Designing a minibinder against an ABC transporter substrate-binding protein

How can a small helical protein grip a surface where greasy side chains lie among charged and polar ones? It must cover the nonpolar patches without stranding polar groups away from water. Here the surface belongs to an ABC transporter substrate-binding protein from Noviherbaspirillum pedocola, and the binder has 63 residues. Every structure and effect described is a computer prediction, with no binding measured.

Target sequence: MTVHLIVYFTLARAGAQAIRKVYDMGWRPQQQYMTYVAAFIKSTFEPAGLDKSTGVMSLAYVKDTAQSTWDKDAETIEFKEFMKKYVPNEDVTSGIAVGGYLSAQAIEYVLRQAGDNLTRENVLRQATSLKNVRFKMMLPGLTLNNSSTNYSPYSKFQLLRFNGKEMEQIGEIMSGK

Starting binder: SLEEEMEKFIKEGKSDAYYVSLAYTLKVLKELKINMSFDDVKALVIYIMYILFPYYEKIMEKS

Predicted structure:
């Protein structure tokens, strides 16, 4: 038995082209992984072909809205209401949209920590010294921690697999410790 | 005004993390009563996204 692993480190368009090429060549790897920033249904799997994308996995570090797990979650409902009010034409099933929502919460935190000192130096210092900070839509139990020498702020992940219609949760949230 | 820029972004309906983050940030700046130029707001949004999304940093460095 031969085990094939493919890992896609692309943005959505190149990722869609890669998925399609693998399928059209007749290659059927046992495992396919795509970086989370490209592993989205409308931007990647639909252009690639939903059937050709089935089985593609990714590691989410946010509450992914392309899966039903979080549909009744208060933070997820609040996120969708924000998107409807302020960005109504945006795909709410996109993890990129959740990423934008997270980054704005980080900006709010940084501005509050900076207080009256909004110099570039102080804003930069606050942005690179996050300790045990949590924002809405982060996975339960995940905190952000960074420094000028630590560029891996995420320690927990959820394995997802595309089943042809939605991102299916595989197992429990994993620790990267 | 920031309110006018926010309404413009909503009407544009563009789809990406930048616009989602910018819309939220403009809302925050209004609530905190912080005076910041729109160009500075855009720069701050891009910078924070760069810090929080290391994968984007790798891809952007290669482009």
């Amino acid at each position: 038995m031969t085990v094939h692993l493919i890992v896609y480190f692309t943005l959505a368009r190149a990722g869609a082209q890669a998925i399609r090429k693998v399928y059209d060549m007749g290659w059927r790897p046992q495992q396919q992984y795509m970086t989370y920033v490209a592993a989205f249904i409308k931007s990647t799997f639909e252009p690639a072909g939903l059937d050709k994308s089935t089985g593609v996995m990714s590691l989410a570090y946010v509450k992914d809205t392309a899966q039903s797990t979080w549909d009744k979650d208060a933070e997820t409902i609040e996120f969708k209401e924000f998107m409807k009010k302020y960005v109504p034409n945006e795909d709410v099933t996109s993890g990129i949209a959740v990423g934008g929502y997270l980054s704005a919460q980080a900006i709010e935190y940084v501005l509050r920590q900076a207080g009256d000192n909004l110099t570039r130096e102080n804003v930069l210092r606050q942005a690179t010294s996050l300790k045990n900070v949590r924002f809405k839509m982060m996975l339960p139990g995940l905190t952000l921690n960074n420094s000028s020498t630590n560029y891996s702020p995420y320690s927990k992940f959820q394995l997802l697999r595309f089943n042809g219609k939605e991102m299916e949760q595989i197992g429990e949230i994993m620790s990267g410790k | 005004s920031l309110e006018e820029e926010m309404e413009k972004f909503i009407k544009e309906g563009k789809s990406d993390a930048y616009y989602v983050s910018l819309a939220y940030t403009l809302k925050v700046l209004k609530e905190l009563k912080i005076n910041m130029s729109f160009d500075d707001v855009k720069a701050l949004v891009i910078y924070i996204m760069y810090i929080l999304f290391p994968y984007y940093e790798k891809i952007m460095e290669k482009s």

Binder helices 2 and 3 lie along the target helix spanning I96 to R112, while helix 1 and the following loop meet target Y86 to E90. Each candidate makes replacements in the current lead, initially the starting binder, and is compared with it.

Q: How does K14I+A23T+I48K fare?

A: Predicted affinity decreases, and the model cannot place the binder reliably. In the current lead, binder K14 and A23 only graze the target, whereas I48 rests against target I107. Burying a lysine charge there is a plausible cost, though the replacements cannot be judged separately.

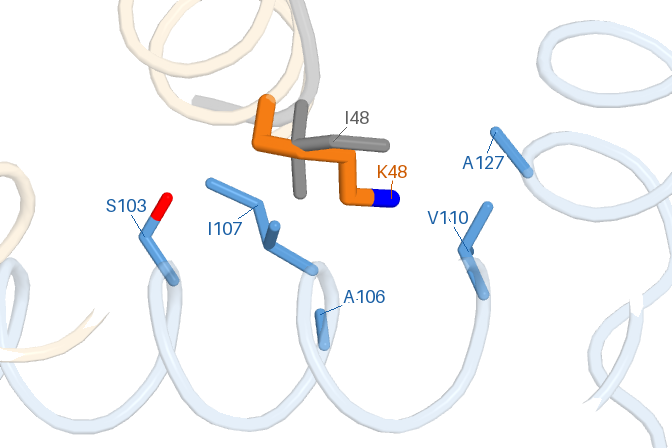
I48K is shown near target A106, I107 and V110, with the old side chain gray, the new one orange and target residues blue. Dashes in these pictures mark polar contacts in a single prediction; a bond that most other predictions lack is treated as absent in the text.

Q: What follows from A23G+V28A, both in helix 2?

A: The calculation disfavors it and yields no dependable complex. Binder V28 lies against target E108, and A23 brushes target F82, Y86 and V87. Trimming both may remove useful surface, and glycine tends to loosen a helix.

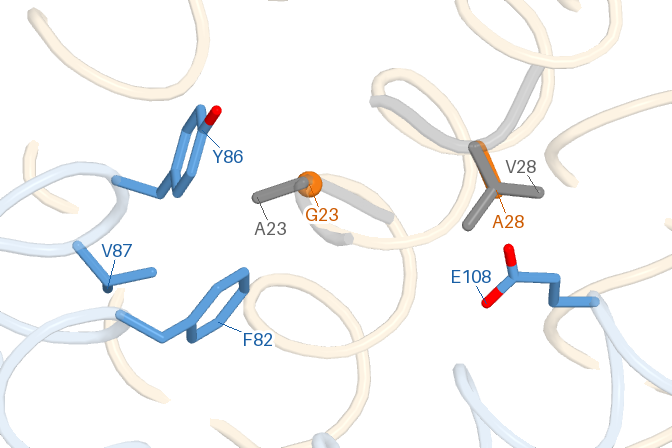
V28A and A23G appear with target F82, Y86, V87 and E108.

Q: What about Y47K+Y55S+Y56K?

A: Computed binding is essentially unchanged. Binder position 47 gives up target L124, position 56 loses a faint touch on target I96, and S55 skims target V37 as the tyrosine did. These tyrosines seem dispensable at this stage, but the current lead stays.

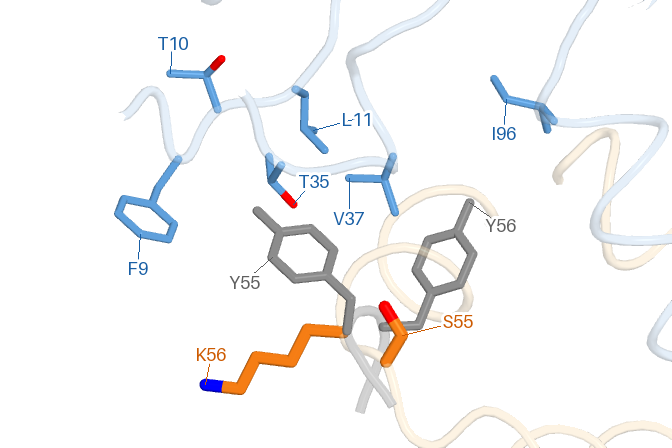
Y55S and Y56K are drawn with target L11, V37 and I96.

Q: Does D16Y+S21P+Y47G change anything?

A: Predicted affinity holds about level. The binder loses hydrogen bonds from position 16 to target E90 and from position 21 to target S103, along with the contact at 47. Binder I48 and I51 gain target V110 and T128 respectively, perhaps compensating. Nothing is carried forward.

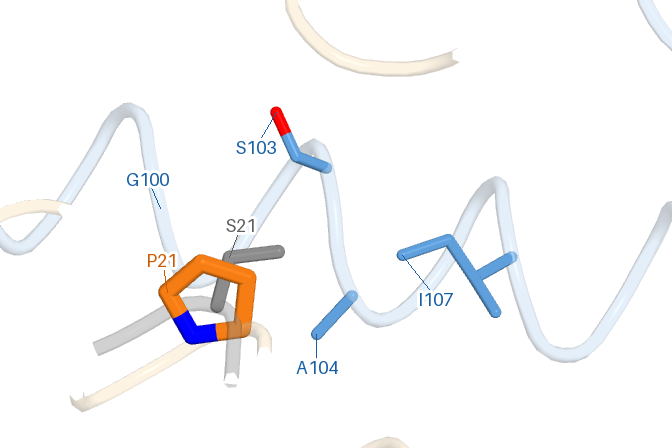
S21P is shown beside target G100, S103 and A104.

Q: How does the model treat V20I+L32K?

A: It rates this candidate less likely to bind, leaving its placement uncertain. Binder V20 is enclosed by target M83, E90, A97, G100 and Y101, so even an extra methylene might crowd it. Alternatively, lysine at 32 may be repelled by target R112, which the leucine lies against.

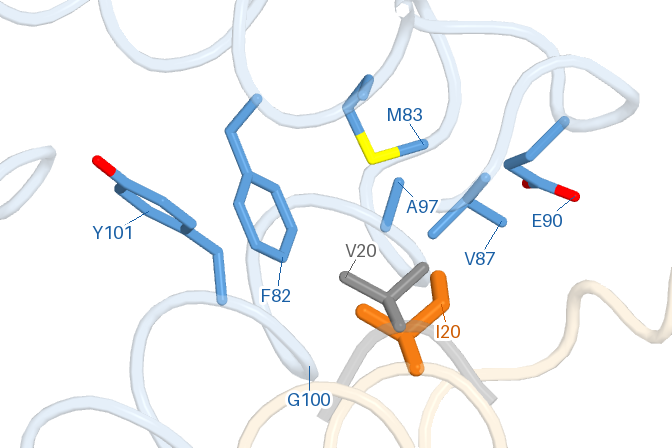
V20I is surrounded by target M83, A97, G100 and Y101.

Q: What comes of L44H+I48L in helix 3?

A: Computed binding goes down, with no trustworthy arrangement of the chains. Binder L44 and I48 both cover target I107, and L44 also reaches target L111. Histidine brings polarity to this greasy patch and leucine changes the branching at 48; either could spoil the fit.

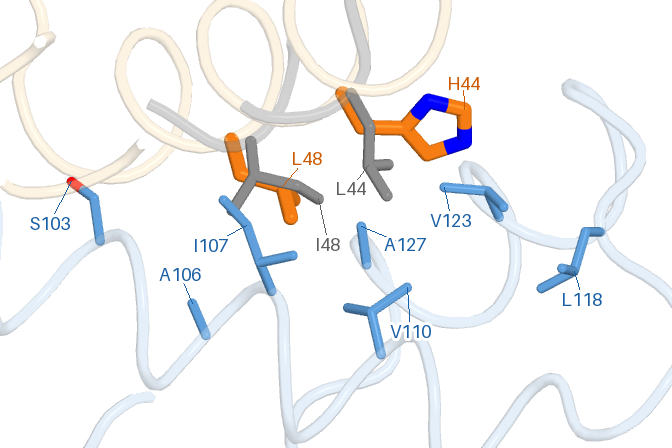
I48L and L44H are drawn near target A106, I107 and V110.

Q: How does Y24E+I51R+F53Q compare?

A: Predicted affinity decreases sharply, and no reliable complex emerges. Binder Y24 spreads over target F82, Y101, A104 and Q105; glutamate would give up that ring and put a negative charge near target E108. The other replacements also remove nonpolar surface, binder F53 from target S103 and I51 from beside target A127, so the loss may be shared.

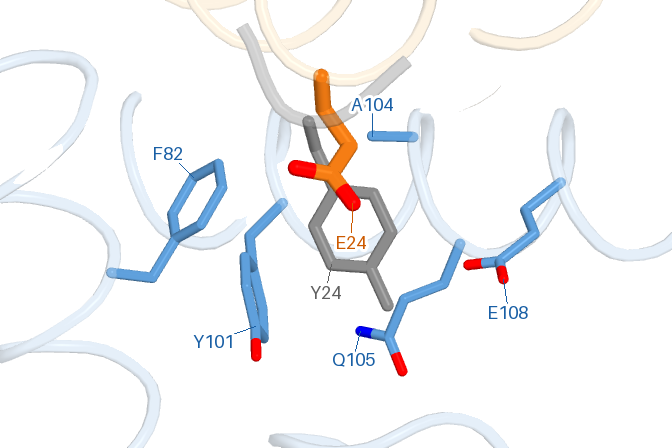
Y24E appears among target F82, Y101, A104, Q105 and E108.

Q: What happens with I34L+Y56W?

A: The candidate is disfavored by the calculation, which fails to settle on a pose. Binder I34 touches target L111 and L118, while Y56 hardly reaches target I96. Both replacements keep a similar chemistry, and the old contacts offer no clear explanation.

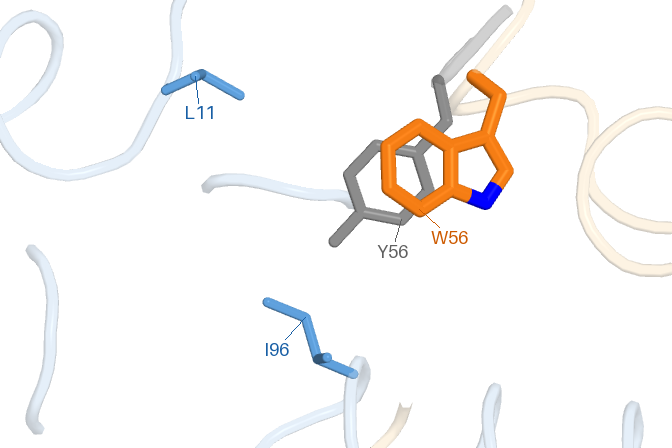
Y56W is shown with target L11 and I96.

Q: What is the effect of L32F+I34M+Y55I?

A: By the model, binding is less likely and the docking uncertain. Binder L32 and I34 meet target R112, L111 and L118, while Y55 lightly brushes target V37. All the new residues are hydrophobic, so shape may matter here more than greasiness.

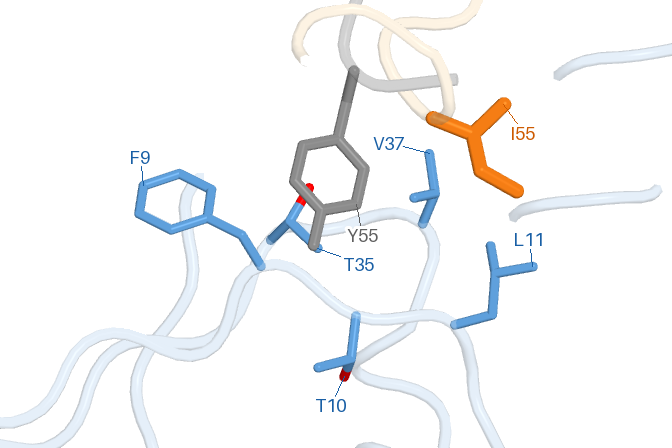
Y55I is drawn near target F9, L11 and V37.

Q: Where does S21A+L52F+K58E stand?

A: Predicted affinity increases greatly, and this becomes the current lead. Binder F52 keeps the leucine's contacts with target A106 and L130, adds target A127 and P153, and makes a backbone hydrogen bond with target Y154. The ring appears to fill a nonpolar pocket more completely. Binder A21 stays against target G100 without the serine's hydrogen bond, and E58 newly reaches target L11, so the credit cannot go to F52 alone.

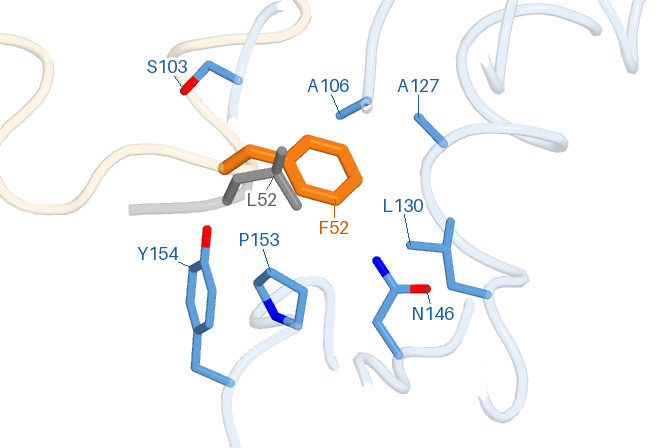
L52F is shown with target A106, A127, L130, P153 and Y154.

Q: What does A21Y+T25Y+M36L do?

A: Computed binding drops steeply, and the pose becomes unreliable. Binder A21 and T25 sit against target G100 and I107, where the helices run close together and tyrosines probably have no room. Binder M36 has only a glancing contact with target L118.

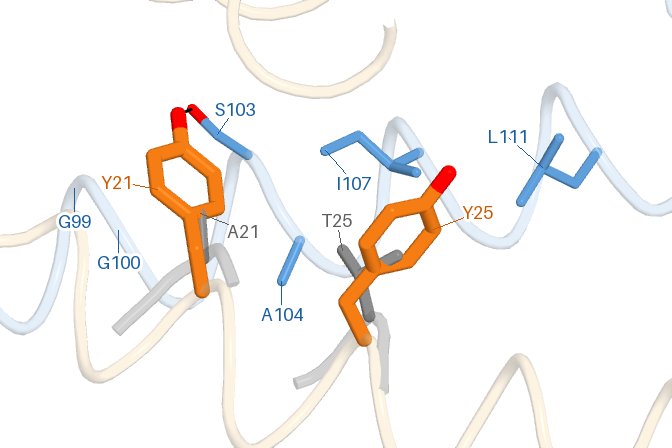
A21Y and T25Y face target G100, S103, A104 and I107.

Q: How about Y55G+Y56F?

A: The calculation favors it, making it the current lead. Binder Y55 lay against target L11 and V37, which G55 only skims, and position 56 has no lasting contact before or after. The contacts do not explain the gain; glycine may ease the turn into helix 4.

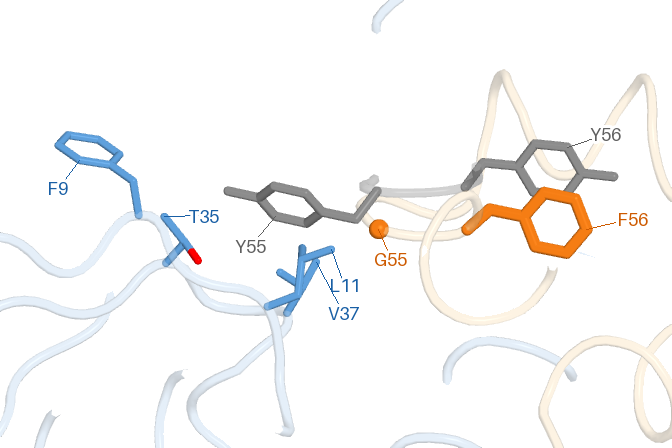
Y55G and Y56F appear near target F9, L11 and V37.

Q: How does A21G+Y47W+E58D perform?

A: It is much less likely to bind, by the model. Binder W47 adds target A127 to the tyrosine's V123 and L124, D58 still meets target L11, and position 21 remains lightly engaged. Elsewhere, binder L29 and I48 lose target L111 and A106. The larger ring may shift the helices, or glycine may weaken helix 2.

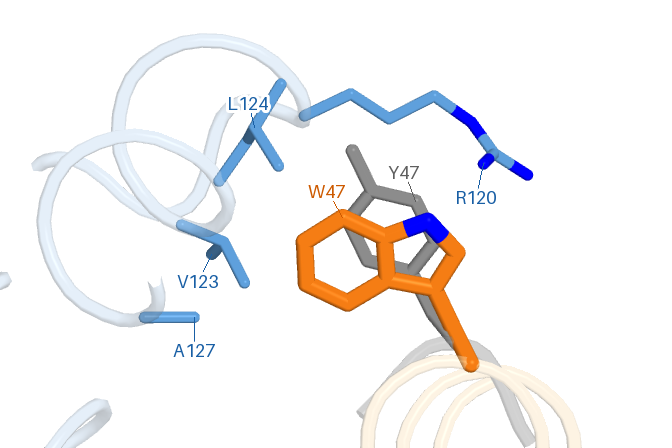
Y47W is drawn against target V123, L124 and A127.

Q: What results from M49F+F52E+E58R?

A: Predicted affinity decreases substantially. Binder E52 hydrogen-bonds to target N146 but gives up the ring's contacts, including target A106, L130 and P153, and the backbone bond to target Y154. That looks a poor trade in a nonpolar pocket. Binder R58 also loses target L11, while position 49 stays against target S103.

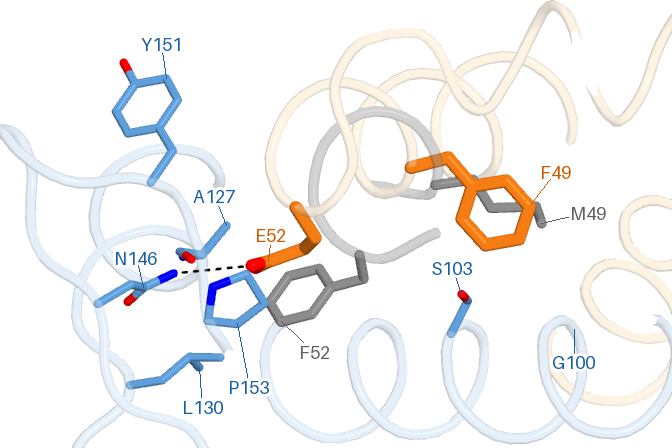
F52E and M49F are shown with target S103, L130, N146 and P153.

Q: What does the model make of I10T+D16G+A17P?

A: Computed binding goes up, and the candidate becomes the current lead. Binder T10 keeps target P88 and adds a backbone hydrogen bond with target N89. Binder G16 retains the backbone bond to target E90, and P17 touches target I96 as alanine did. Removing an acid near target E90 may help, although D16Y came with no gain earlier, and proline may steady the start of helix 2.

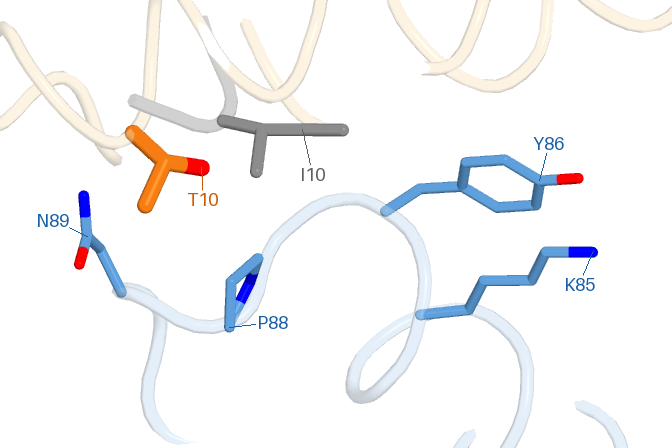
I10T appears beside target Y86, P88 and N89.

Q: What is predicted for N35D+I51L+E61K?

A: Computed binding barely moves, and the current lead stays. Binder L51 meets target Y151 as isoleucine did, while positions 35 and 61 remain clear of the target. The charge changes probably face water.

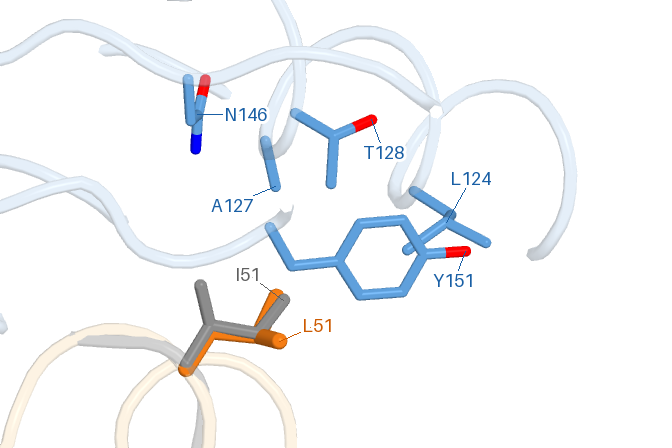
I51L is drawn near target A127, T128 and Y151.

Q: How does A23P+E61K+S63N turn out?

A: It is disfavored by the calculation. Binder positions 61 and 63 stay off the target, and E61K was just tolerated, which points toward proline distorting the middle of helix 2. Position 23 loses its faint touch on target F82, and binder M6 and T10 lose target Y86 and P88. A new salt bridge from binder E31 to target R112 evidently does not compensate.

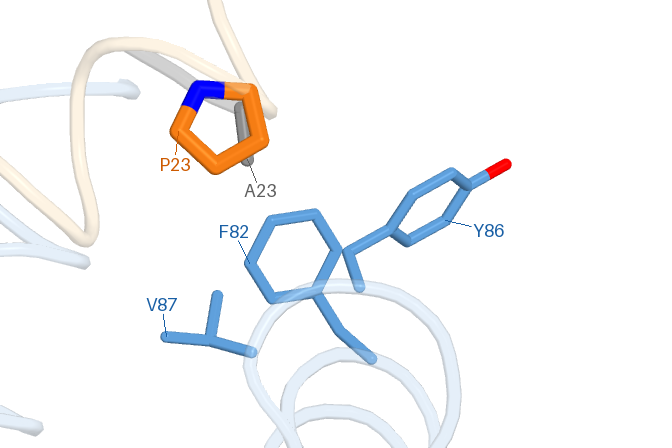
A23P is shown with target F82, Y86 and V87.

Q: What is the outcome of G13L+T25M+I51V?

A: Predicted affinity decreases markedly. Binder V51 only grazes target Y151, which isoleucine and leucine both reach. Binder M25 keeps target I107, but A21 loses target A104, suggesting that the longer side chain shifts the helix. Leucine at 13 loses a slight contact with target N89 and may strain the loop, as binder M6 and T10 lose their hold on target Y86 and P88.

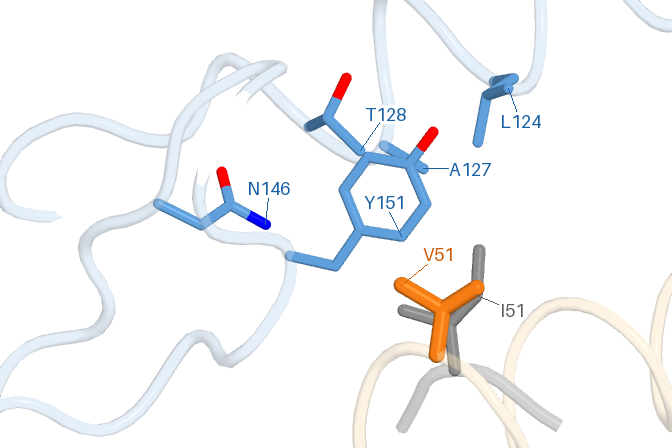
I51V appears near target A127, T128 and Y151.

The best design overall carries I10T+D16G+A17P+S21A+L52F+Y55G+Y56F+K58E. The calculation favors it strongly over the start and predicts its interface with confidence.

Final binder: SLEEEMEKFTKEGKSGPYYVALAYTLKVLKELKINMSFDDVKALVIYIMYIFFPGFEEIMEKS

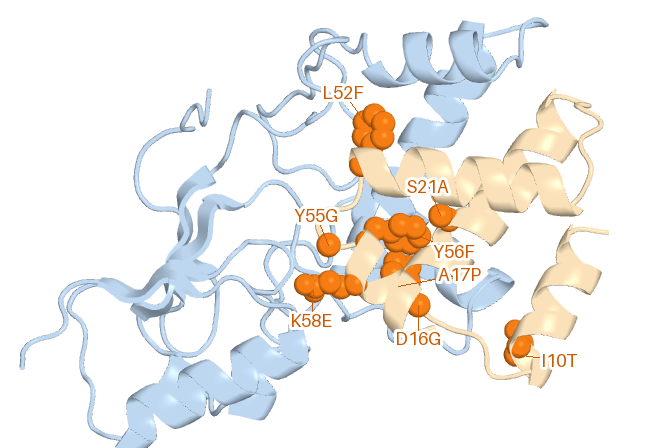
The whole final complex shows the target in pale blue, the binder in pale orange and the changed side chains as orange spheres.

What does this target want? Because replacements came in groups, the preferences are inferred. The predictions favor a closely fitted, largely nonpolar face: binder V20 against target A97, G100 and Y101, an aromatic Y24 across target F82 and Y101, L44 and I48 over target I107, and F52 in the pocket of target A106, A127, L130 and P153. Binder positions 21, 23 and 25 do best with compact residues, namely alanine, alanine and threonine, and 51 accepts isoleucine or leucine.

At the edges, the predictions favor backbone hydrogen bonds from binder T10 and G16 to target N89 and E90, proline at 17, glycine at 55 with phenylalanine at 56, and glutamate at 58 near target L11. They argue against charges at 24, 48 or 52, bulk at 21 or 25, glycine at 21 or 23, proline at 23, and changes to L32 and I34 beside target L111 and R112.